# Designing a nanobody against a LexA family protein

The target is a LexA family protein from Enterobacteriaceae.

Target sequence: AEFEGKLVTNMRRVPVISWVQAGQFTECRAAEVFSEVDKWVDTSLKIGDNSFALEVKGDSMTNPNGLPTIPEGATVIVDPDAEPRHGKIVIARLDGTNEATVKKLVIDGPQKFLVPLNPRYPNIPINGNCLIIGVVKGVHYEL

Starting nanobody, numbered sequentially along the chain: DVQLQASGGGSVQAGGSLRLSCVASQNISKFNRLGWYRQVPGSQRERVALIHWEFPNYAGSVEGRFTISRDNAKNSIYLQMNNLKPEDSAVYYCRATGKGSYWGQGTQVTVSS

Computed backbone of the complex, before any changes:
């Protein structure tokens, strides 16, 4: 049923932020911290209140062997409050850098890695050397 | 409304060790980020160590010397600080983040040369 006159779409609006802004993210909500955001995307994904979007740069997540793939120019929707589990695509910042990056999280017993979907790029062992920013919940791109 | 009580600060000579403890009033397993921050007068609080779920991270200035840990059974977060330096002197605060963000009261660490 329609309630309070609003359309029953379950659409959410999330801010598009820069990779530098994502790298500075700790626990602040993106809309409150980045109040001067001038681009927003709508999504029907089930995501937390602190979610944001990033536009993919580079080809480290371009998978030449099929799916999944996240090509340059795609928009990823990120939930910083979702639990990062094996096999999820995550946003992380490596120590010594000021920009976030997007990689697949791989957990193999005690060993953990950030893995690009493009095998031309190296895996990155996780051993206290990065900050996990959030989990990618969806990917959008336009042809 | 979660209460966090930090303790374990004190005075120590350079090269020494301290262990900070932070006890939560609720089950800490429900928080997705647990951490330690520090502040000197006139500066902003800075992250010292953070556990995001099961993934620890350390500020570069403390890497290899400090270890963050958690004990869910005791609702406690710890910071083991080894090889302390005078620049580690600060008020240390624990923090827990989930649906809300909660800070402990500070505990003073003073490292003399």
């Amino acid at each position: 049923a329609e309630f309070e006159g609003k359309l029953v779409t379950n659409m959410r609006r999330v801010p598009v932020i820069s990779w530098v802004q994502a790298g500075q993210f700790t626990e602040c909500r993106a809309a409150e911290v980045f109040s001067e955001v001038d681009k927003w995307v709508d999504t029907s994904l089930k995501i937390g209140d602190n979610s944001f979007a990033l536009e993919v740069k580079g080809d480290s997540m371009t998978n030449p062997n099929g799916l999944p793939t996240i090509p340059e120019g795609a928009t990823v929707i990120v939930d910083p409050d979702a639990e990062p589990r094996h096999g999820k695509i995550v946003i992380a910042r490596l120590d010594g850098t000021n920009e976030a990056t997007v990689k697949k999280l791989v957990i193999d017993g005690p060993q953990k890695f950030l893995v690009p979907l493009n095998p031309r790029y190296p895996n990155i062992p996780i051993n206290g050397n990065c900050l996990i920013i959030g989990v990618v919940k969806g990917v959008h791109y336009e042809l | 409304d979660v209460q966090l009580q930090a303790s374990g600060g004190g005075s120590v000579q350079a090269g020494g060790s301290l262990r900070l403890s932070c006890v939560a009033s609720q089950n800490i397993s429900k928080f997705n980020r647990l951490g330690w921050y520090r502040q000197v007068p006139g500066s902003q609080r800075e992250r010292v160590a953070l556990i995001h779920w099961e993934f620890p991270n350390y500020a570069g200035s403390v890497e290899g010397r400090f270890t963050i840990s958690r004990d869910n059974a005791k609702n406690s977060i710890y910071l083991q600080m080894n090889n302390l330096k005078p620049e580690d002197s600060a008020v240390y605060y624990c923090r827990a983040t989930g649906k809300g963000s909660y800070w402990g009261q500070g505990t003073q660490v003073t490292v003399s040369s």

All structures and outcomes here are computed predictions, not measurements.

## Step 1

Q: What do F55V in CDR2 and R95A in CDR3 do to the starting design?

A: They bring a large predicted loss, and no reliable complex emerges. The binder's Phe55 lies against target Pro84, Leu105, Lys112, Ile126 and Ile132, while its Arg95 has no consistent partner. Valine probably underfills that largely hydrophobic patch, though the pair cannot be separated.

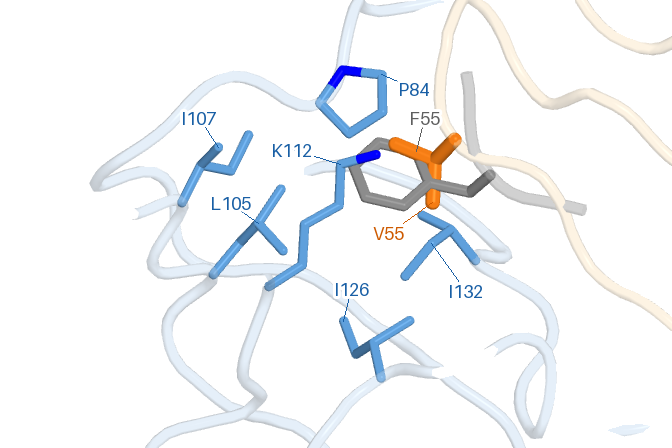
F55V with target Pro84, Leu105, Lys112 and Ile132, showing the old side chain in gray, the new in orange and the target in blue. Here and below, any dashes link polar atoms that lie close in one sampled model; the text goes by what most predictions agree on, which may be fewer bonds.

## Step 2

Q: How does W53Y, in CDR2, compare with the start?

A: It is predicted to improve binding and becomes the running best. Tryptophan rests on target Glu83 and Pro84. Tyrosine keeps both, adds Ala82 and hydrogen-bonds to the Asp81 backbone. A ring tipped with a hydroxyl seems well suited to this loop.

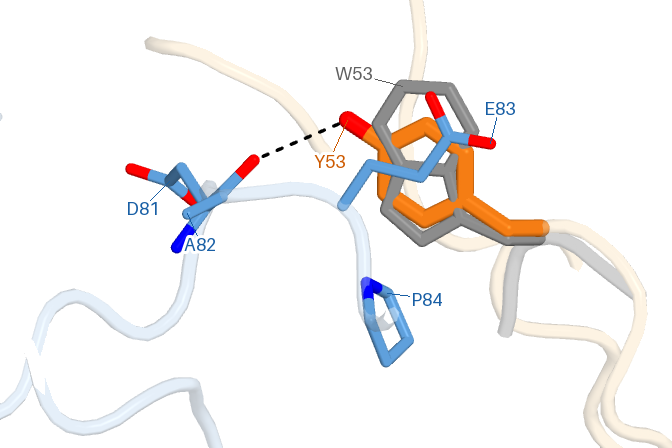
W53Y beside target Asp81, Ala82, Glu83 and Pro84.

## Step 3

Q: What if Y53K is combined with G98F in CDR3?

A: The pair is computed to be highly unfavorable, leaving no dependable pose. Lysine removes the ring lying along target Ala82 to Pro84, and phenylalanine adds bulk where glycine only grazes target Asn50 and Asp81. Either could be responsible.

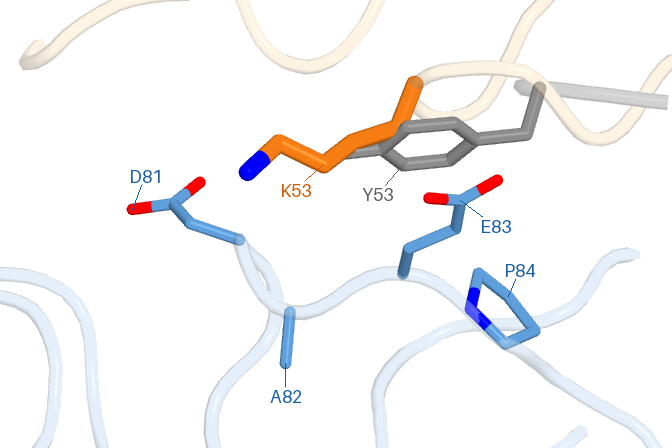
Y53K with the target loop from Asp81 to Pro84.

## Step 4

Q: How do N57G in CDR2 and R95K in CDR3 fare?

A: They underperform the running best in silico. The binder's Asn57 hydrogen-bonds to target Asp95 and the Cys130 backbone and leans on Leu131, whereas glycine only skims this surface. Lysine also loses the bond that the binder's Arg95 now makes to the target's Thr26 backbone. Both losses may matter, even though binder Leu50 gains contact with Thr26.

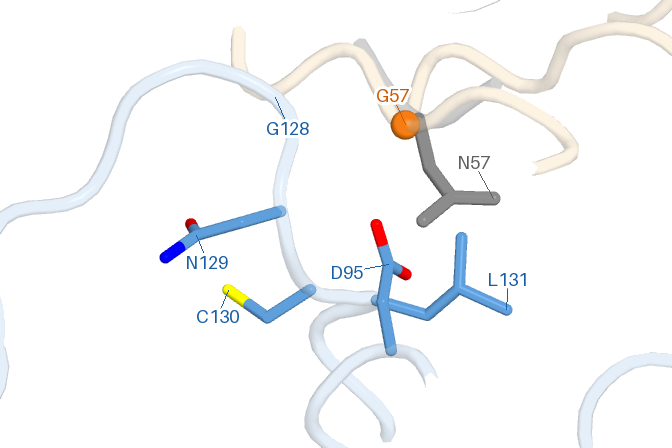
N57G near target Asp95, Cys130 and Leu131.

## Step 5

Q: What happens with N32H, in CDR1?

A: It is predicted to be tolerated, and the running best stays. Histidine, like asparagine, touches and hydrogen-bonds to target Asp81. Binder Arg33 gains salt bridges to target Glu27 and Asp81 but loses backbone bonds to Ile132 and Ile133, changes that may cancel out.

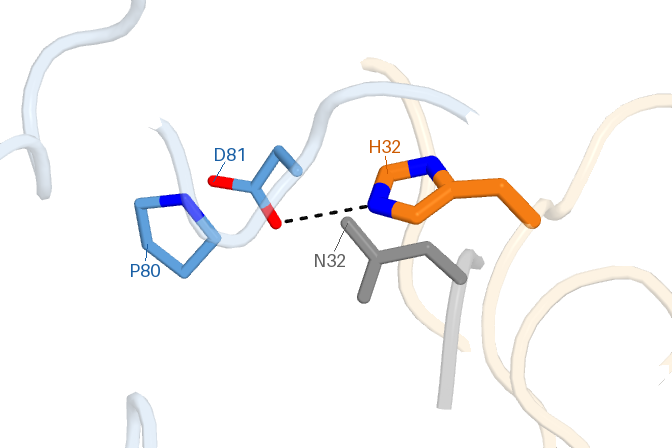
N32H beside target Pro80 and Asp81.

## Step 6

Q: What is the effect of L50F, in CDR2?

A: It is predicted to be severely damaging. Leucine sits against target Leu131, and with phenylalanine no credible complex forms. Both are hydrophobic, so the likely problem is shape: a broad, rigid ring may not fit here.

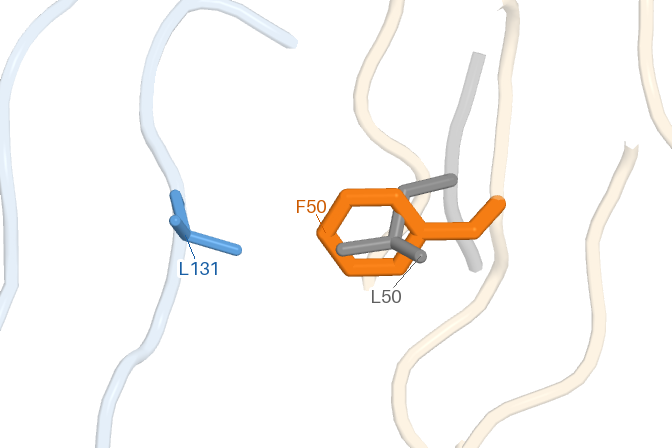
L50F next to target Leu131.

## Step 7

Q: And G98V, in CDR3?

A: The result is a predicted loss. Glycine is at the edge of contact with target Asn50 and Asp81, and valine merely brushes Asp81. These contacts explain little, though the loop may need glycine's backbone freedom.

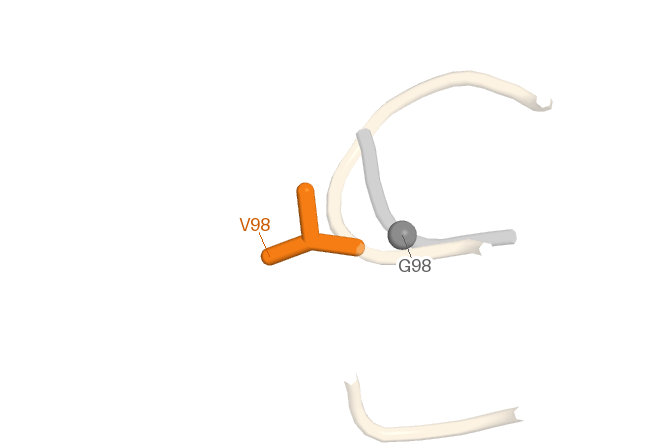
G98V, with no target residue near enough to draw.

## Step 8

Q: What comes of N32S in CDR1 together with T97S in CDR3?

A: The pair is predicted to be advantageous, and both enter the running best. Ser32 preserves asparagine's contact and hydrogen bond with target Asp81, while binder position 97 has no regular partner before or after. Binder Arg33 gains a salt bridge to Asp81, and the Gly98 backbone bonds to target Asn50. Smaller side chains may let the loops settle, but neither substitution can take the credit alone.

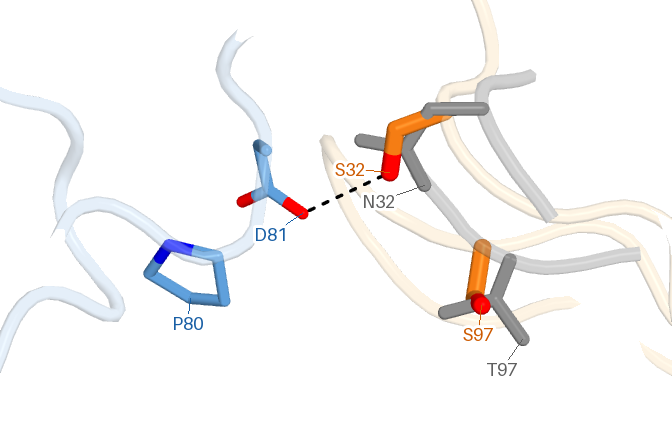
N32S and T97S, with target Pro80 and Asp81.

## Step 9

Q: How does Y53K fare alongside F55L, both in CDR2?

A: A large predicted loss follows. Lys53 touches only target Glu83, giving up tyrosine's bond to Asp81 and its packing on Ala82 and Pro84. Leu55 keeps target Pro84 and Lys112 but no longer reaches Leu105 or Ile132. New polar contacts from binder Arg47 and His52 apparently cannot make up for the missing rings.

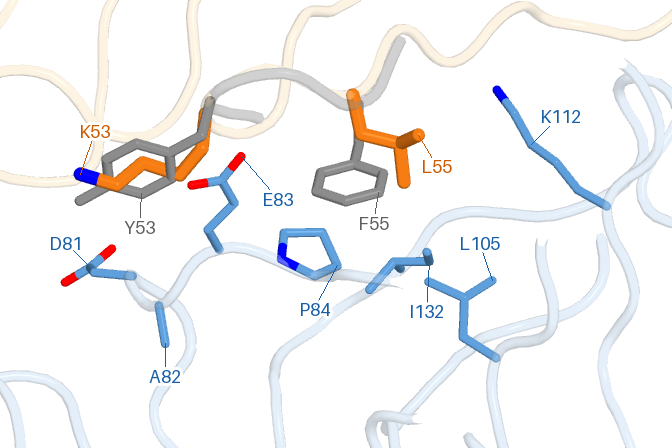
Y53K and F55L, with the old binder laid onto the new pose, near target Asp81 to Pro84, Leu105, Lys112 and Ile132.

## Step 10

Q: What does E54M do in CDR2?

A: It is predicted to impair binding. The backbone of Glu54 hydrogen-bonds to target Lys112, whereas methionine only glances off Ile107 and Lys112. Glutamate's charge may help hold the loop near that lysine. A new bond from binder Ser97 to target Glu27 does not compensate.

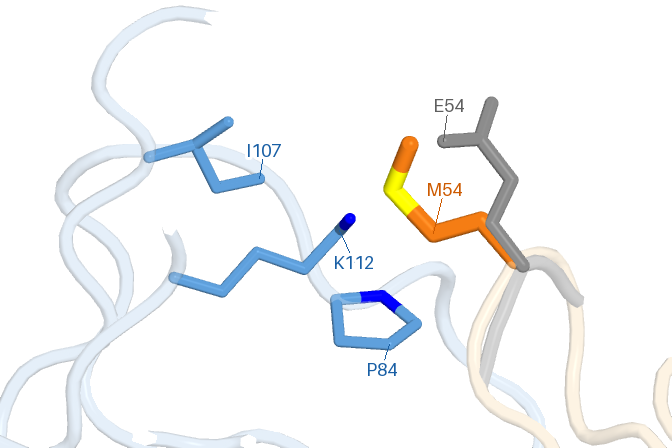
E54M near target Pro84, Ile107 and Lys112.

## Step 11

Q: Where does K99R, in CDR3, leave the design?

A: The computed outcome is essentially unchanged, so the running best keeps lysine. Neither positively charged side chain engages the target consistently. The bond from binder Gly98 to target Asn50 disappears without evident cost.

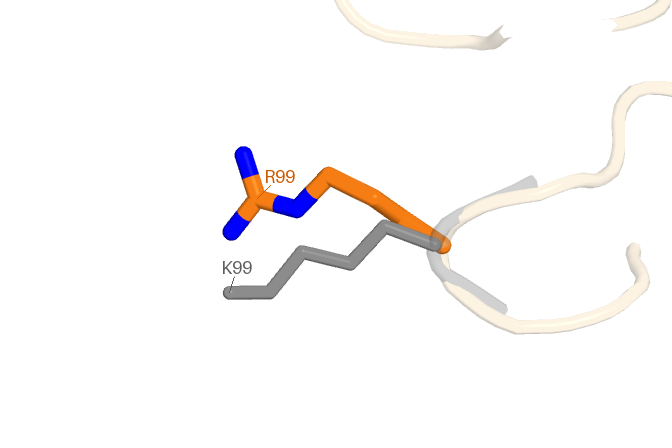
K99R, with no target residue within drawing range.

## Step 12

Q: What follows from P56I, in CDR2?

A: It outperforms in silico and becomes the running best. Proline scarcely meets target Gly128 and Cys130, and isoleucine has no lasting contact. The gains appear in the binder's framework, where Gln44 meets target Arg29, Arg45 meets Cys28 and Arg47 meets Leu131. Removing proline's backbone constraint may let the nanobody seat differently.

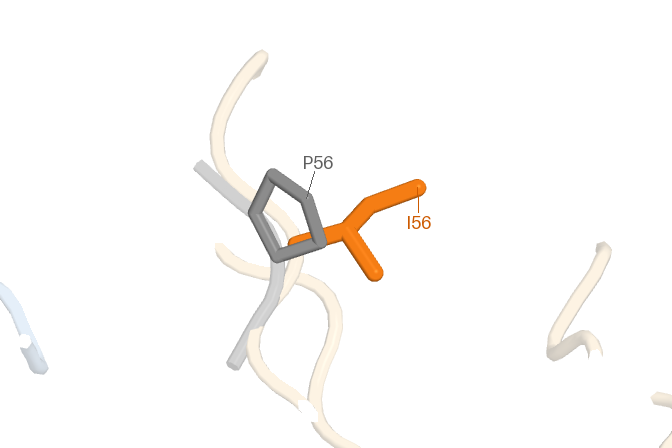
P56I, with no target residue close enough to show.

## Step 13

Q: What about Y53I with Y58R, both in CDR2?

A: Together they are computed to be strongly unfavorable, and no trustworthy pose results. Isoleucine lacks the ring and hydroxyl with which Tyr53 engages target Asp81 to Pro84. Binder Tyr58 only grazes target Asp95, making position 53 the likelier cause, although arginine may contribute.

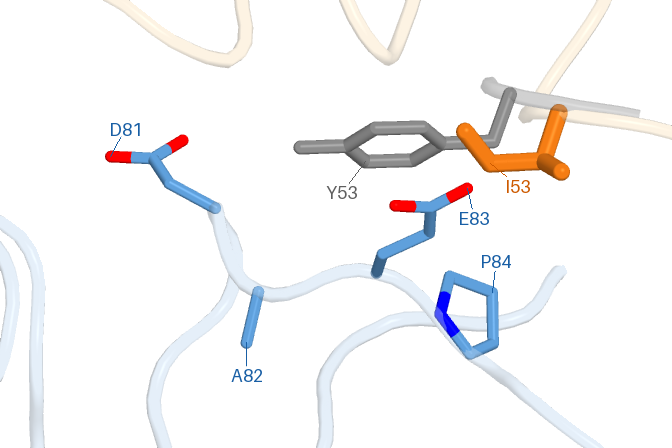
Y53I against target Asp81, Ala82, Glu83 and Pro84.

## Step 14

Q: What does Y53D do by itself?

A: It produces a large predicted loss, again without a convincing complex. Aspartate gives up tyrosine's broad packing and would put a negative charge near target Asp81 and Glu83. Lost surface and repulsion are both plausible reasons.

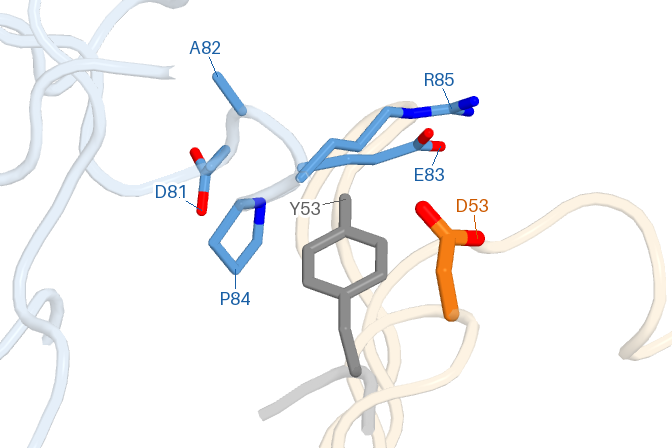
Y53D with target residues Asp81 to Arg85.

## Step 15

Q: How do R95P and G98K, both in CDR3, turn out?

A: They are predicted to be damaging. Proline loses arginine's light touch on target Thr26 and Glu27, and Lys98 lacks glycine's backbone bond to target Asn50. Binder Arg33 also loses its contact with target Phe25 and its salt bridge to Asp81. Either substitution could be reshaping the loop and disturbing its neighbors.

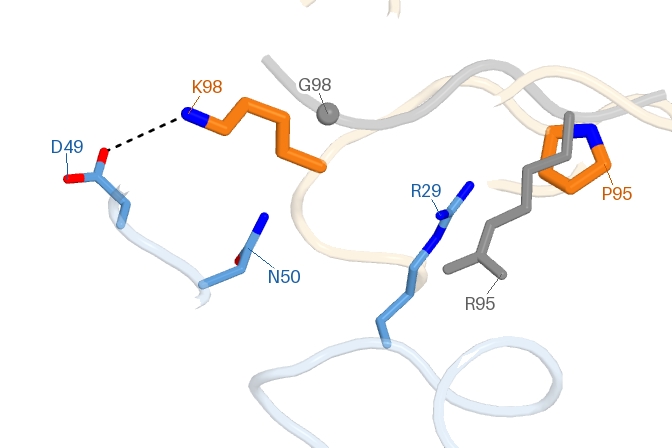
R95P and G98K, with the old binder laid onto the new pose, near target Arg29, Asp49 and Asn50.

## Step 16

Q: What is the outcome of R95Y alone?

A: It underperforms badly in silico. Tyrosine still brushes target Thr26, though no longer Glu27. Elsewhere, binder Arg33, Gln44 and Arg45 lose their packing on target Phe25, Arg29 and Cys28, respectively. Arginine may help position this whole loop despite touching it so little.

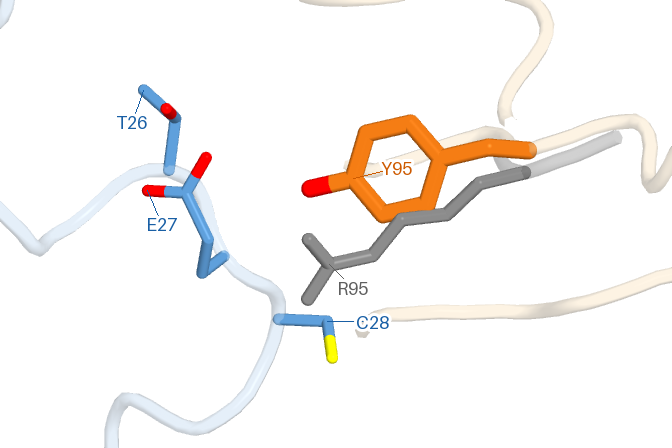
R95Y beside target Thr26, Glu27 and Cys28.

## Step 17

Q: What happens when R33K in CDR1 joins L50I in CDR2?

A: The pair is predicted to impair binding severely. Lys33 keeps the bond to the target's Pro80 backbone but swaps the Asp81 salt bridge for one with Glu27. It loses arginine's backbone bonds to Ile132 and Ile133 and its packing on Phe25 and Thr26. Ile50 loses leucine's contact with Thr26, and binder Ser32 lets go of Asp81. Lysine probably cannot reproduce arginine's spread of hydrogen bonds, but isoleucine may share the blame.

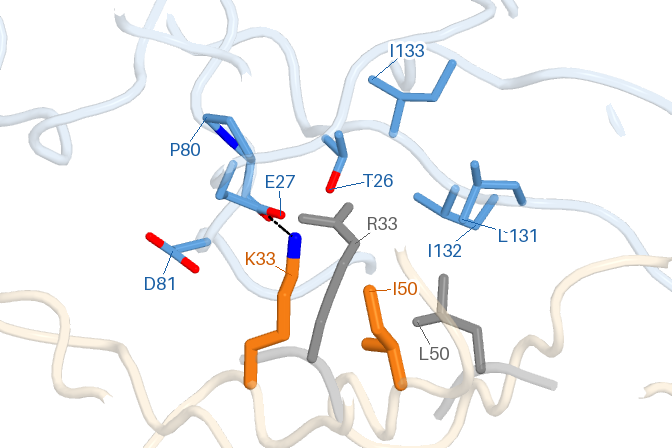
R33K and L50I among target Thr26, Glu27, Pro80, Asp81, Ile132 and Ile133.

## What the target wants

The best design overall comes from step 12. It carries N32S, W53Y, P56I and T97S, and its confidently modelled interface represents a large predicted gain over the start.

Final sequence: DVQLQASGGGSVQAGGSLRLSCVASQNISKFSRLGWYRQVPGSQRERVALIHYEFINYAGSVEGRFTISRDNAKNSIYLQMNNLKPEDSAVYYCRASGKGSYWGQGTQVTVSS

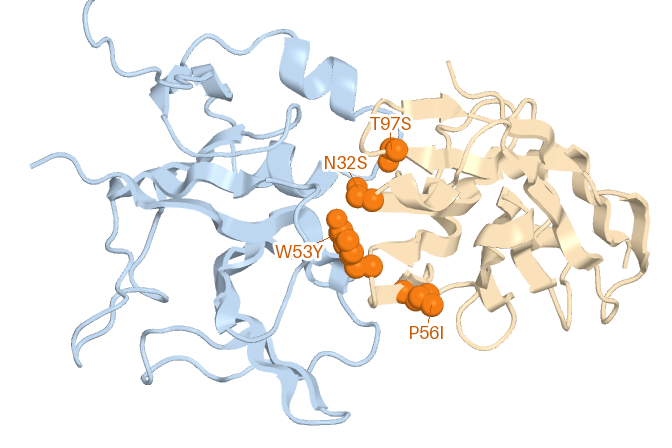
The final complex, with the target in pale blue, the binder in pale orange and the changed side chains as orange spheres.

The predictions favor aromatic residues in CDR2: Tyr53 along target Asp81 to Pro84, and Phe55 on Pro84, Leu105, Lys112 and Ile132, with binder His52 packing alongside. In CDR1, they favor a hydrogen-bond donor such as Ser32 facing target Asp81, and Arg33 linking Asp81 to the backbone of Pro80, Ile132 and Ile133. Binder Asn57 bonds to the target's Cys130 backbone, while framework residues Tyr37, Gln44, Arg45, Arg47 and Trp103 hold the target's Thr26 to Arg29 loop.

Around these contacts, the predictions favor keeping Leu50, Glu54, Arg95 and Gly98 in the binder, and isoleucine over proline at position 56. Single substitutions argue against a ring at 50 or 95, aspartate at 53, methionine at 54 and valine at 98. Shrinking Phe55 or replacing Arg33 or Asn57 also looks risky, though that evidence comes only from paired substitutions.